# Mutating a nanobody against a cupin barrel protein

The target was a Cupin 2 conserved barrel domain-containing protein from Actinomycetes.

Target sequence: MDKKSLTAAARQQLKLAASATSGRSSQTLYGGHTHSLRQTLIALTAGQSLAEHETHGEATLQVLTGTLILICGTNEWKGSPGDLLVIPSARHSVKAIDDAVFLLTVAK

Starting nanobody, numbered sequentially along the chain: EVQLVESGGGLVQPGRSLTLSCAASGFISSFDSVGWYRQAPGKQRELVAAIFRRYINYADSVKGRFTISRDNAKNSIYLQMNSLRPEDTALYYCAAQKIDESDNYWGQGTQVTVSS

Here is the predicted structure of the unmutated complex.
């Protein structure tokens, strides 16, 4: 039985992002090619973004810390800690307004 | 290839003002986000101010003192820095980003030193 503190993981992941040249870091917490579910913890330092291609399946974004914007075309959704954003199937991007960490969940 | 060139840095006394400029070689209007970052010696680079679509964000330490703007006609990004403090001393970088690309385009930086 595996257990992981998302609070502790988010803090650590943000330290890694702050040290990275890109200002981004990620860690897959659950998943793999034999699993239908994938959960990835992603950290972005303030002002950084992550562009994603179209999602192959259902996906959600849970904001753990900070403020971010989910962008799809001309549509924008602001996320704050505790928010759950449903990701559209189309191509999307995430922009960190301040230092932000979110949990991306994808079901294939 | 897009190039960003900062100018306007220098040595100033505390309480004074300084305007930083950033000239872009490509069209600044093609970027979704423009901003200023700074890095003090021994510290990590931090966001100072950014414009992203209708959102303008400032670091808490500079709110009320700094103003970011951009002028698409002059292909330039500005940072007006008022009431400067010694802790504002840093190398200031201009940055630009297209939201469908993950990486920023960076300038080389301009030094701002606030000292008596």

All structures and binding effects here were computed, and none were tested experimentally.

## F52A

The first variant cut the binder's CDR2 residue F52, which lay against target I69, I71 and K95, down to alanine. Computed binding went down sharply, and the starting design stayed. No reliable complex emerged, probably because a methyl group could not cover that largely hydrophobic patch.

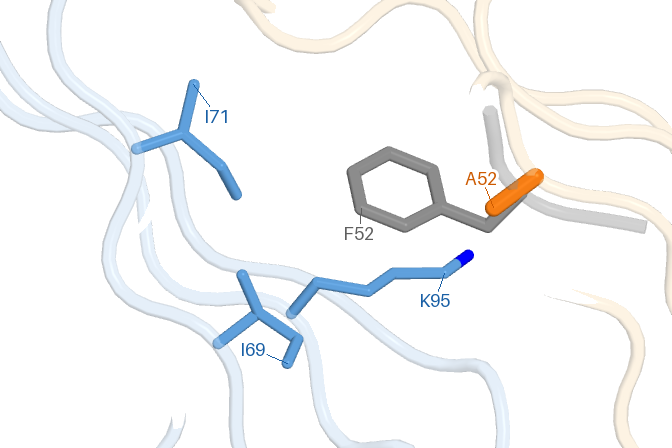
F52A overlaid on the earlier pose, with the old side chain gray, the new one orange and target I69, I71 and K95 blue. The close-ups each come from a single predicted structure, whose polar contacts are dashed; only those that persist from model to model count as bonds in the text.

## N57T and S102D

Binder N57 touched target I97 and hydrogen-bonded to its backbone, while S102 in CDR3 bonded to target R24 and A51. With N57T and S102D, the nanobody was predicted to bind more weakly, so neither was kept. T57 still touched I97, but both positions lost their hydrogen bonds, and binder D103 lost its salt bridge to target R24. Either mutation could have been responsible.

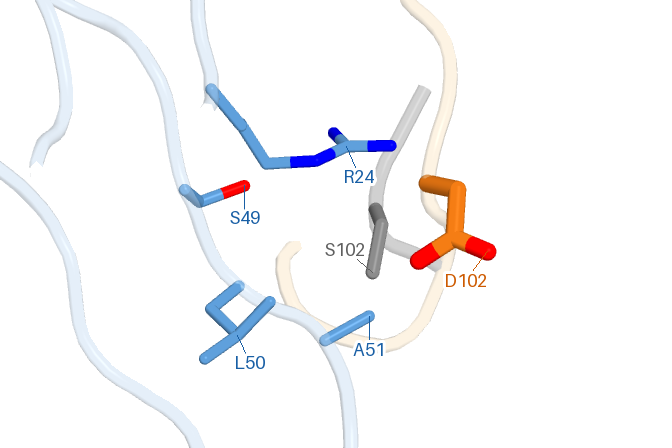
S102D beside target R24, S49, L50 and A51.

## R53S and D100S

Serines replaced binder R53, which salt-bridged target E76 from CDR2, and D100 in CDR3, whose backbone bonded to target R91. Computed binding fell far below the starting design's. The discarded variant had no dependable pose, plausibly for want of the charge pair with E76.

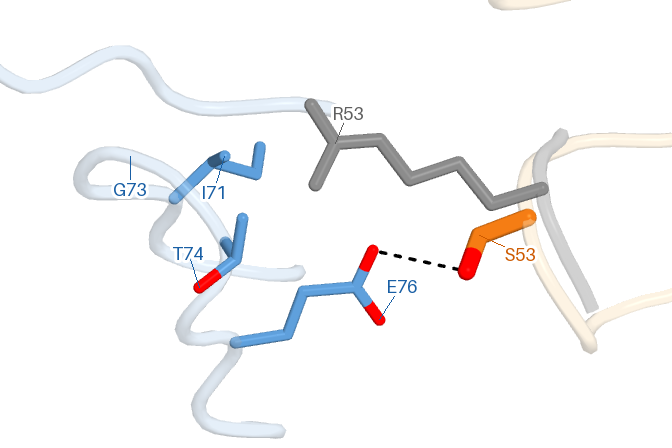
R53S near target I71, G73, T74 and E76.

## F52L and D100S

Here D100S, at the contact with target R91, came with F52L, which removed the ring resting on target I69, I71 and K95. Computed binding went up, making this the best design so far.

L52 now leaned on target I97, and S100 only grazed target A51 and E52. Binder D32 gained a salt bridge to target K95, and binder R53 settled against I71, although binder Y55 and I99 lost some contacts. Leucine may have let the loops reseat while keeping hydrophobic bulk that alanine lacked, but its effect was not isolated.

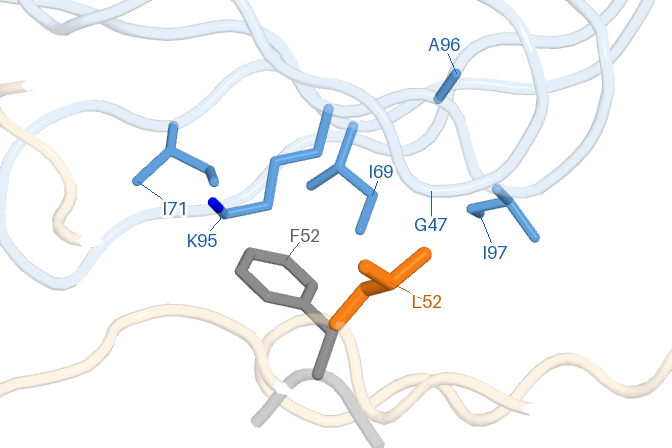
F52L among target G47, I69, I71, K95 and I97.

## N57T and N104F

N57T, at the contact with target I97, was paired with N104F in CDR3, where asparagine had only brushed target Q48. This variant was predicted to bind more tightly, and both mutations were carried forward. T57 kept the hydrogen bond to I97's backbone this time, and F104 rested against Q48. The ring's broader surface may have helped, though threonine could have contributed too.

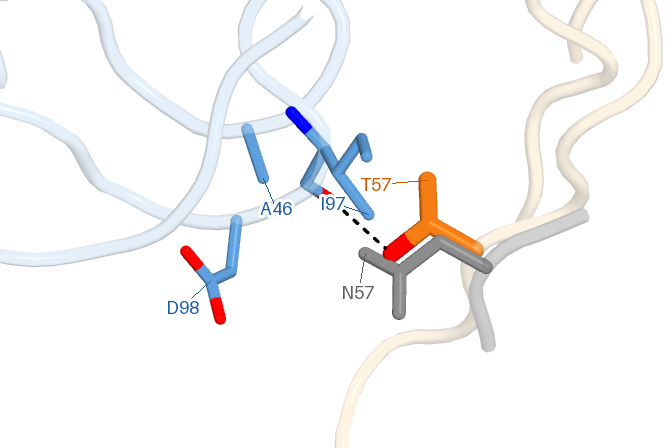
N57T beside target A46, I97 and D98.

## D32Y and Y55M

In the binder's CDR1, D32 paired with target K95, while Y55 in CDR2 covered target I69, K78 and I97. Introducing D32Y and Y55M sent computed binding far down, and both were dropped. No trustworthy pose remained, perhaps because a complementary charge and a broad ring disappeared from their sites together.

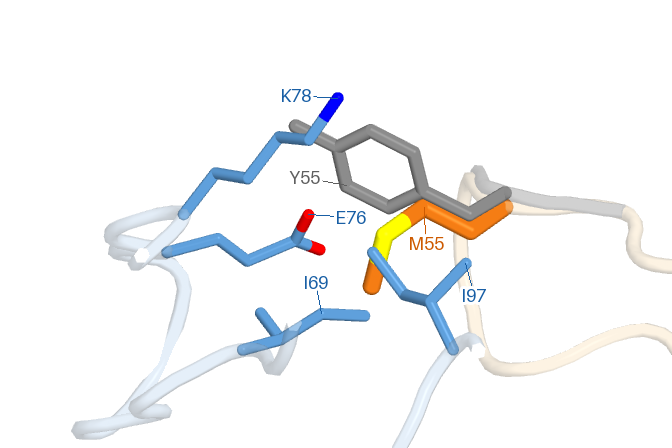
Y55M overlaid on the earlier pose, with target I69, E76, K78 and I97.

## L52F and T57N

These mutations restored the binder's original residues where L52 touched target G47 and I97 and T57 bonded to I97. The variant was predicted to bind more weakly, so L52 and T57 stayed. F52 regained target I69 and I71, and N57 kept the hydrogen bond. However, binder D32 lost target K95, and binder R53 lost its bond to target G73's backbone. The ring's extra packing seemed to cost neighboring polar contacts.

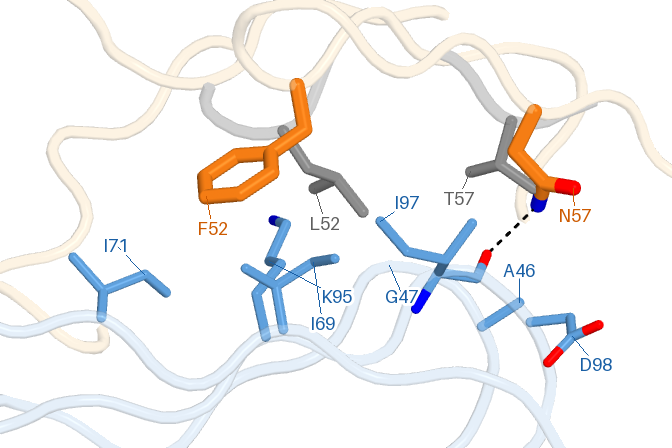
L52F and T57N with target G47, I69, I71, K95 and I97.

## S33W and Y55D

Binder S33, hydrogen-bonded to target K95, became tryptophan, and Y55, lying over target I69, K78 and I97, became aspartate. Computed binding dropped steeply, and the pair was rejected. Without a credible pose, crowding at K95 and a charge beside the isoleucines were only possible explanations.

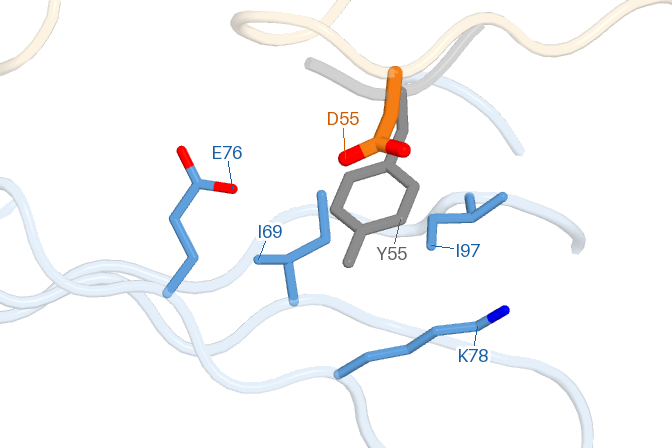
Y55D overlaid on the earlier pose, with target I69, E76, K78 and I97.

## Y55T and S102D

Y55T shortened the binder side chain covering target I69, K78 and I97, while S102D altered the serine bonded to target R24 and A51. Much weaker binding was predicted, and neither was retained. The complex could not be placed reliably. Threonine probably lacked tyrosine's reach, and S102D had already accompanied lost hydrogen bonds.

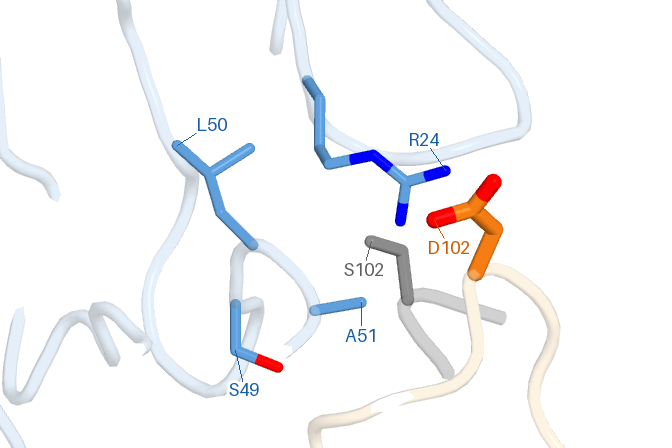
S102D overlaid on the earlier pose, with target R24, S49, L50 and A51.

## R53Y and T57N

Binder R53 lay against target I71, bonded to G73's backbone and salt-bridged E76. It became tyrosine, alongside T57N at the contact with target I97. Computed binding went down heavily, leaving the best design so far unchanged. No convincing pose formed, possibly because tyrosine could not supply arginine's charge.

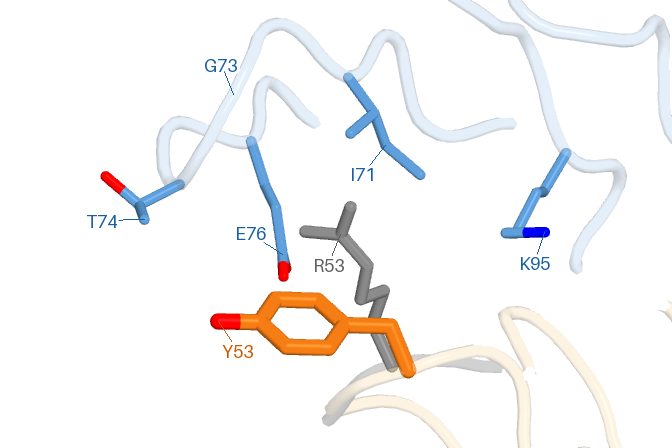
R53Y near target I71, G73, E76 and K95.

## D32E and S100D

D32E lengthened the binder's acid paired with target K95, and S100D replaced a serine that skimmed target A51 and E52. The variant was predicted to bind far more weakly and was set aside. E32 kept the salt bridge, but D100 put negative charge near E52, and binder I99 lost its packing and backbone hydrogen bond there. Repulsion was a likely cause, though D32E could not be cleared.

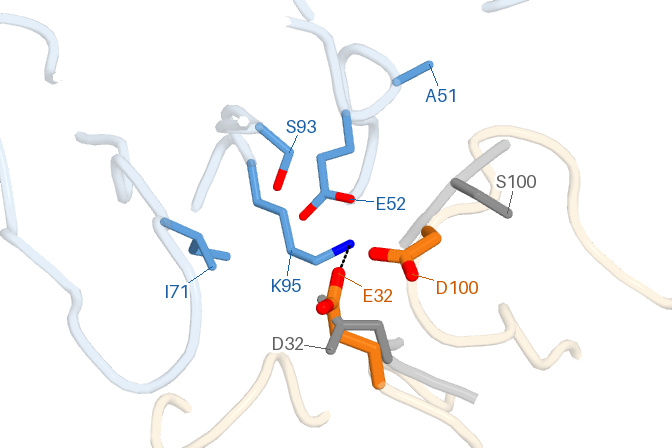
D32E and S100D with target A51, E52 and K95.

## I99N

In CDR3, binder I99 rested on target E52 and shared a backbone hydrogen bond with it. With I99N alone, computed binding went up, and this became the best design so far. N99 kept the backbone bond and added hydrogen bonds to target E52 and S93. Elsewhere, binder Y37 bonded to target Q48, and binder Q97 to target K95. An amide, able to both donate and accept hydrogen bonds, apparently suited this polar spot better than a hydrocarbon.

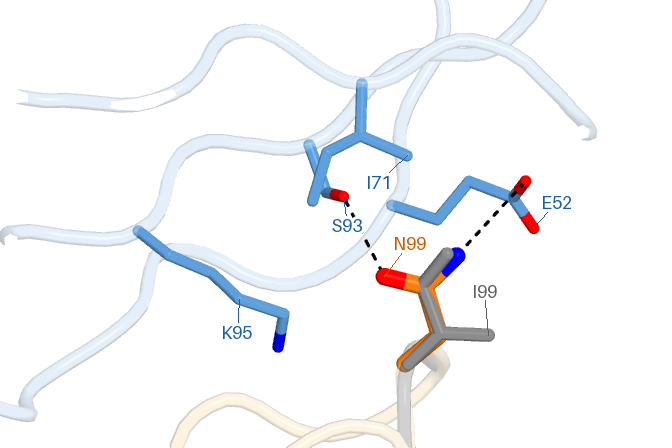
I99N beside target E52, I71, S93 and K95.

## D32W

Tryptophan replaced binder D32, the salt-bridge partner of target K95. Computed binding plunged, so aspartate stayed. There was no reliable pose to inspect, and lost charge, added bulk or both could have been the reason.

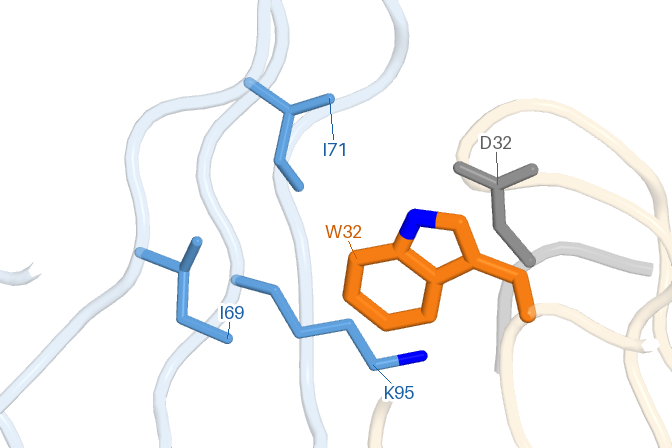
D32W near target I69, I71 and K95.

## L52Q and R53D

L52Q made the binder's contact with target G47 and I97 polar, while R53D reversed the charge facing target E76. The nanobody was predicted to bind much more weakly, and both were discarded. Its placement was uncertain, but aspartate would be expected to repel E76, and glutamine to suit I97 less well.

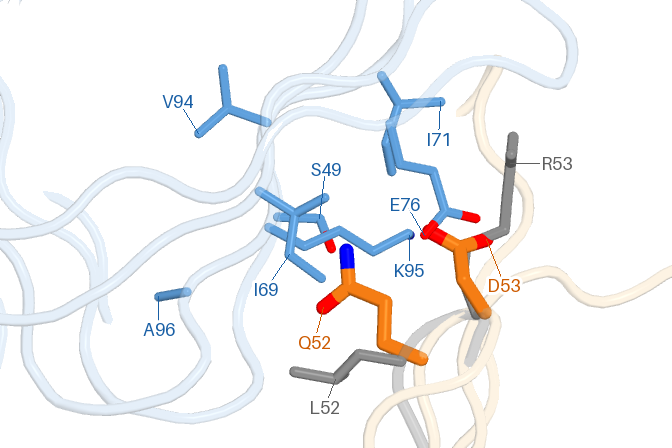
L52Q and R53D overlaid on the earlier pose, with target I69, I71, E76 and K95.

## D32L and N99R

Binder D32, paired with target K95, became leucine, and N99, bonded to target E52 and S93, became arginine. A large fall in computed binding ruled the pair out. No clear pose emerged. Leucine could not form the salt bridge, and arginine may have been too long for asparagine's site.

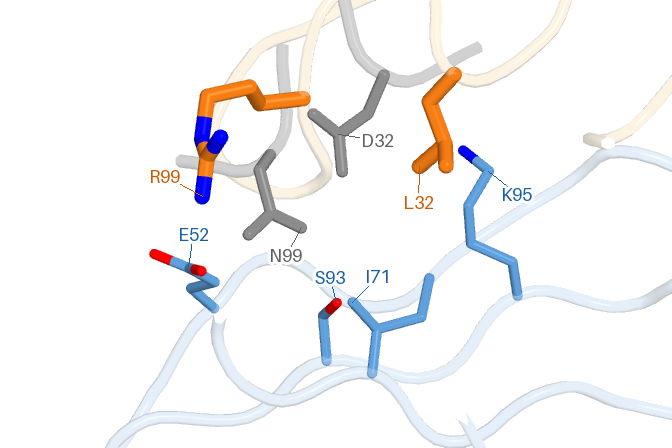
N99R and D32L with target E52, I71, S93 and K95.

## L52V and F104M

Binder L52 touched target G47 and I97, and F104 lay on target Q48. After L52V and F104M, computed binding went down markedly, and neither was kept. V52 touched target K95 and I97 but not G47, while M104 still reached Q48. Binder Y37 switched from Q48 to target A46's backbone, and binder R53 lost its bond to target G73. Shape probably mattered beyond hydrophobicity at one or both positions.

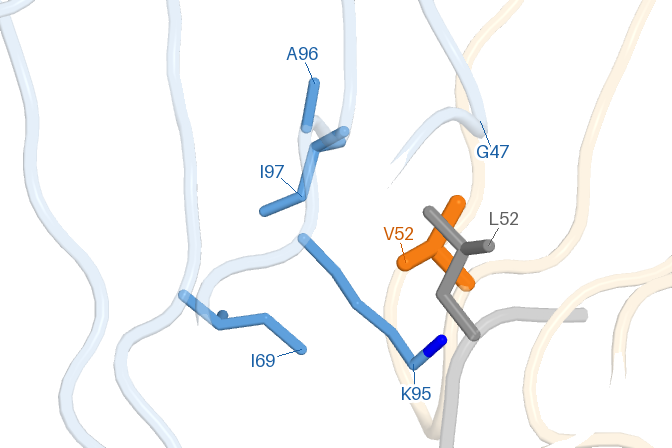
L52V among target G47, I69, K95 and I97.

## R53K and R54K

Lysines replaced binder R53 and R54, both salt-bridged to target E76. Despite the conserved charge, far weaker binding was predicted, and the arginines stayed. K53 touched target I71 and K95, and K54 touched E76, but neither formed a salt bridge. Binder D32 also lost its bridge to K95. Arginine's flat guanidinium group likely offered a bonding geometry that lysine could not.

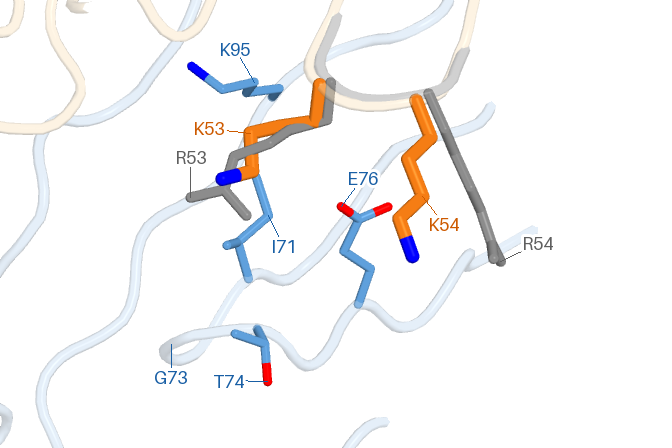
R53K and R54K near target I71, G73, E76 and K95.

## S102G and D103E

S102G removed the side chain of the binder serine bonded to target R24 and A51, and D103E lengthened the acid paired with R24. Computed binding sank a long way, so both were dropped. G102 merely skimmed target S49 and A51, E103 made no lasting contact, and binder N99 lost a hydrogen bond to target E52. This stretch of CDR3 seemed to need a precise fit.

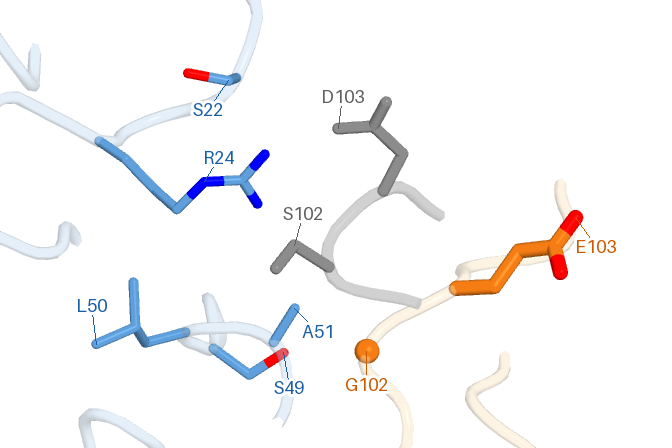
S102G and D103E with target S22, R24, S49 and A51.

## S102G

S102G was also made alone, where the binder's backbone bonded to target R24 and its hydroxyl to target A51's backbone. This variant was predicted to bind far more weakly, and serine was retained. G102 had no stable contact, and binder D32, Y37 and L52 lost interactions too. The missing hydroxyl and glycine's flexibility may have loosened the wider interface.

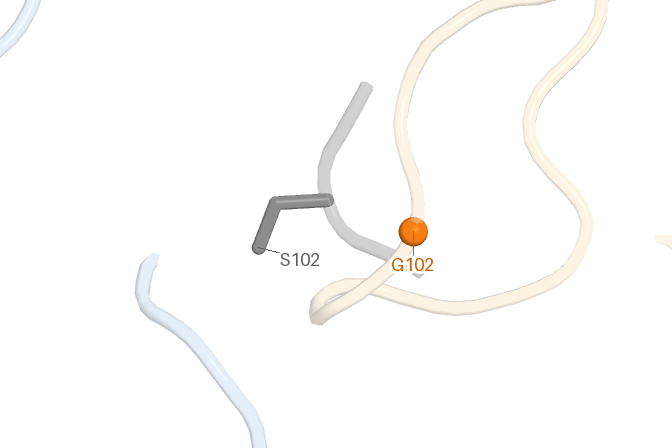
S102G, with the old binder overlaid on the new pose and no target residue close enough to draw.

## The best design and what the predictions favored

The best design overall carried F52L, N57T, I99N, D100S and N104F. It was predicted to bind far more tightly than the start, with a confidently modeled interface.

Final sequence: EVQLVESGGGLVQPGRSLTLSCAASGFISSFDSVGWYRQAPGKQRELVAAILRRYITYADSVKGRFTISRDNAKNSIYLQMNSLRPEDTALYYCAAQKNSESDFYWGQGTQVTVSS

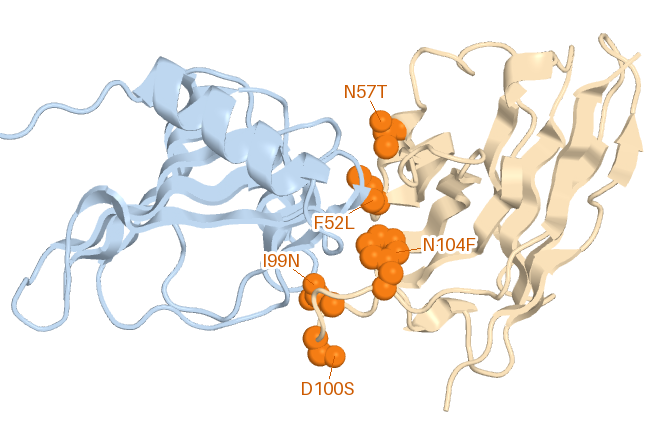
The final complex, with the target pale blue, the binder pale orange and the mutated side chains as orange spheres.

The predictions favored matched charges: binder D32 against target K95, R53 and R54 against target E76, and D103 against target R24. In CDR2 they favored leucine at 52, tyrosine at 55 and threonine at 57 around target I97. Elsewhere they favored compact hydrogen-bonding residues, with binder S33 facing target K95, N99 facing target E52 and S93, and S102 facing target R24 and A51. A neutral serine at 100 and phenylalanine at 104, over target Q48, completed the design.

Single mutations supported the importance of binder positions 32, 52, 99 and 102, while the other preferences rested on paired mutations. The predictions argued against bulky residues at 32 or 33, shrinking L52, losing the ring at 55, replacing the arginines even with lysine, placing an acid near target E52, and putting glycine or aspartate at 102.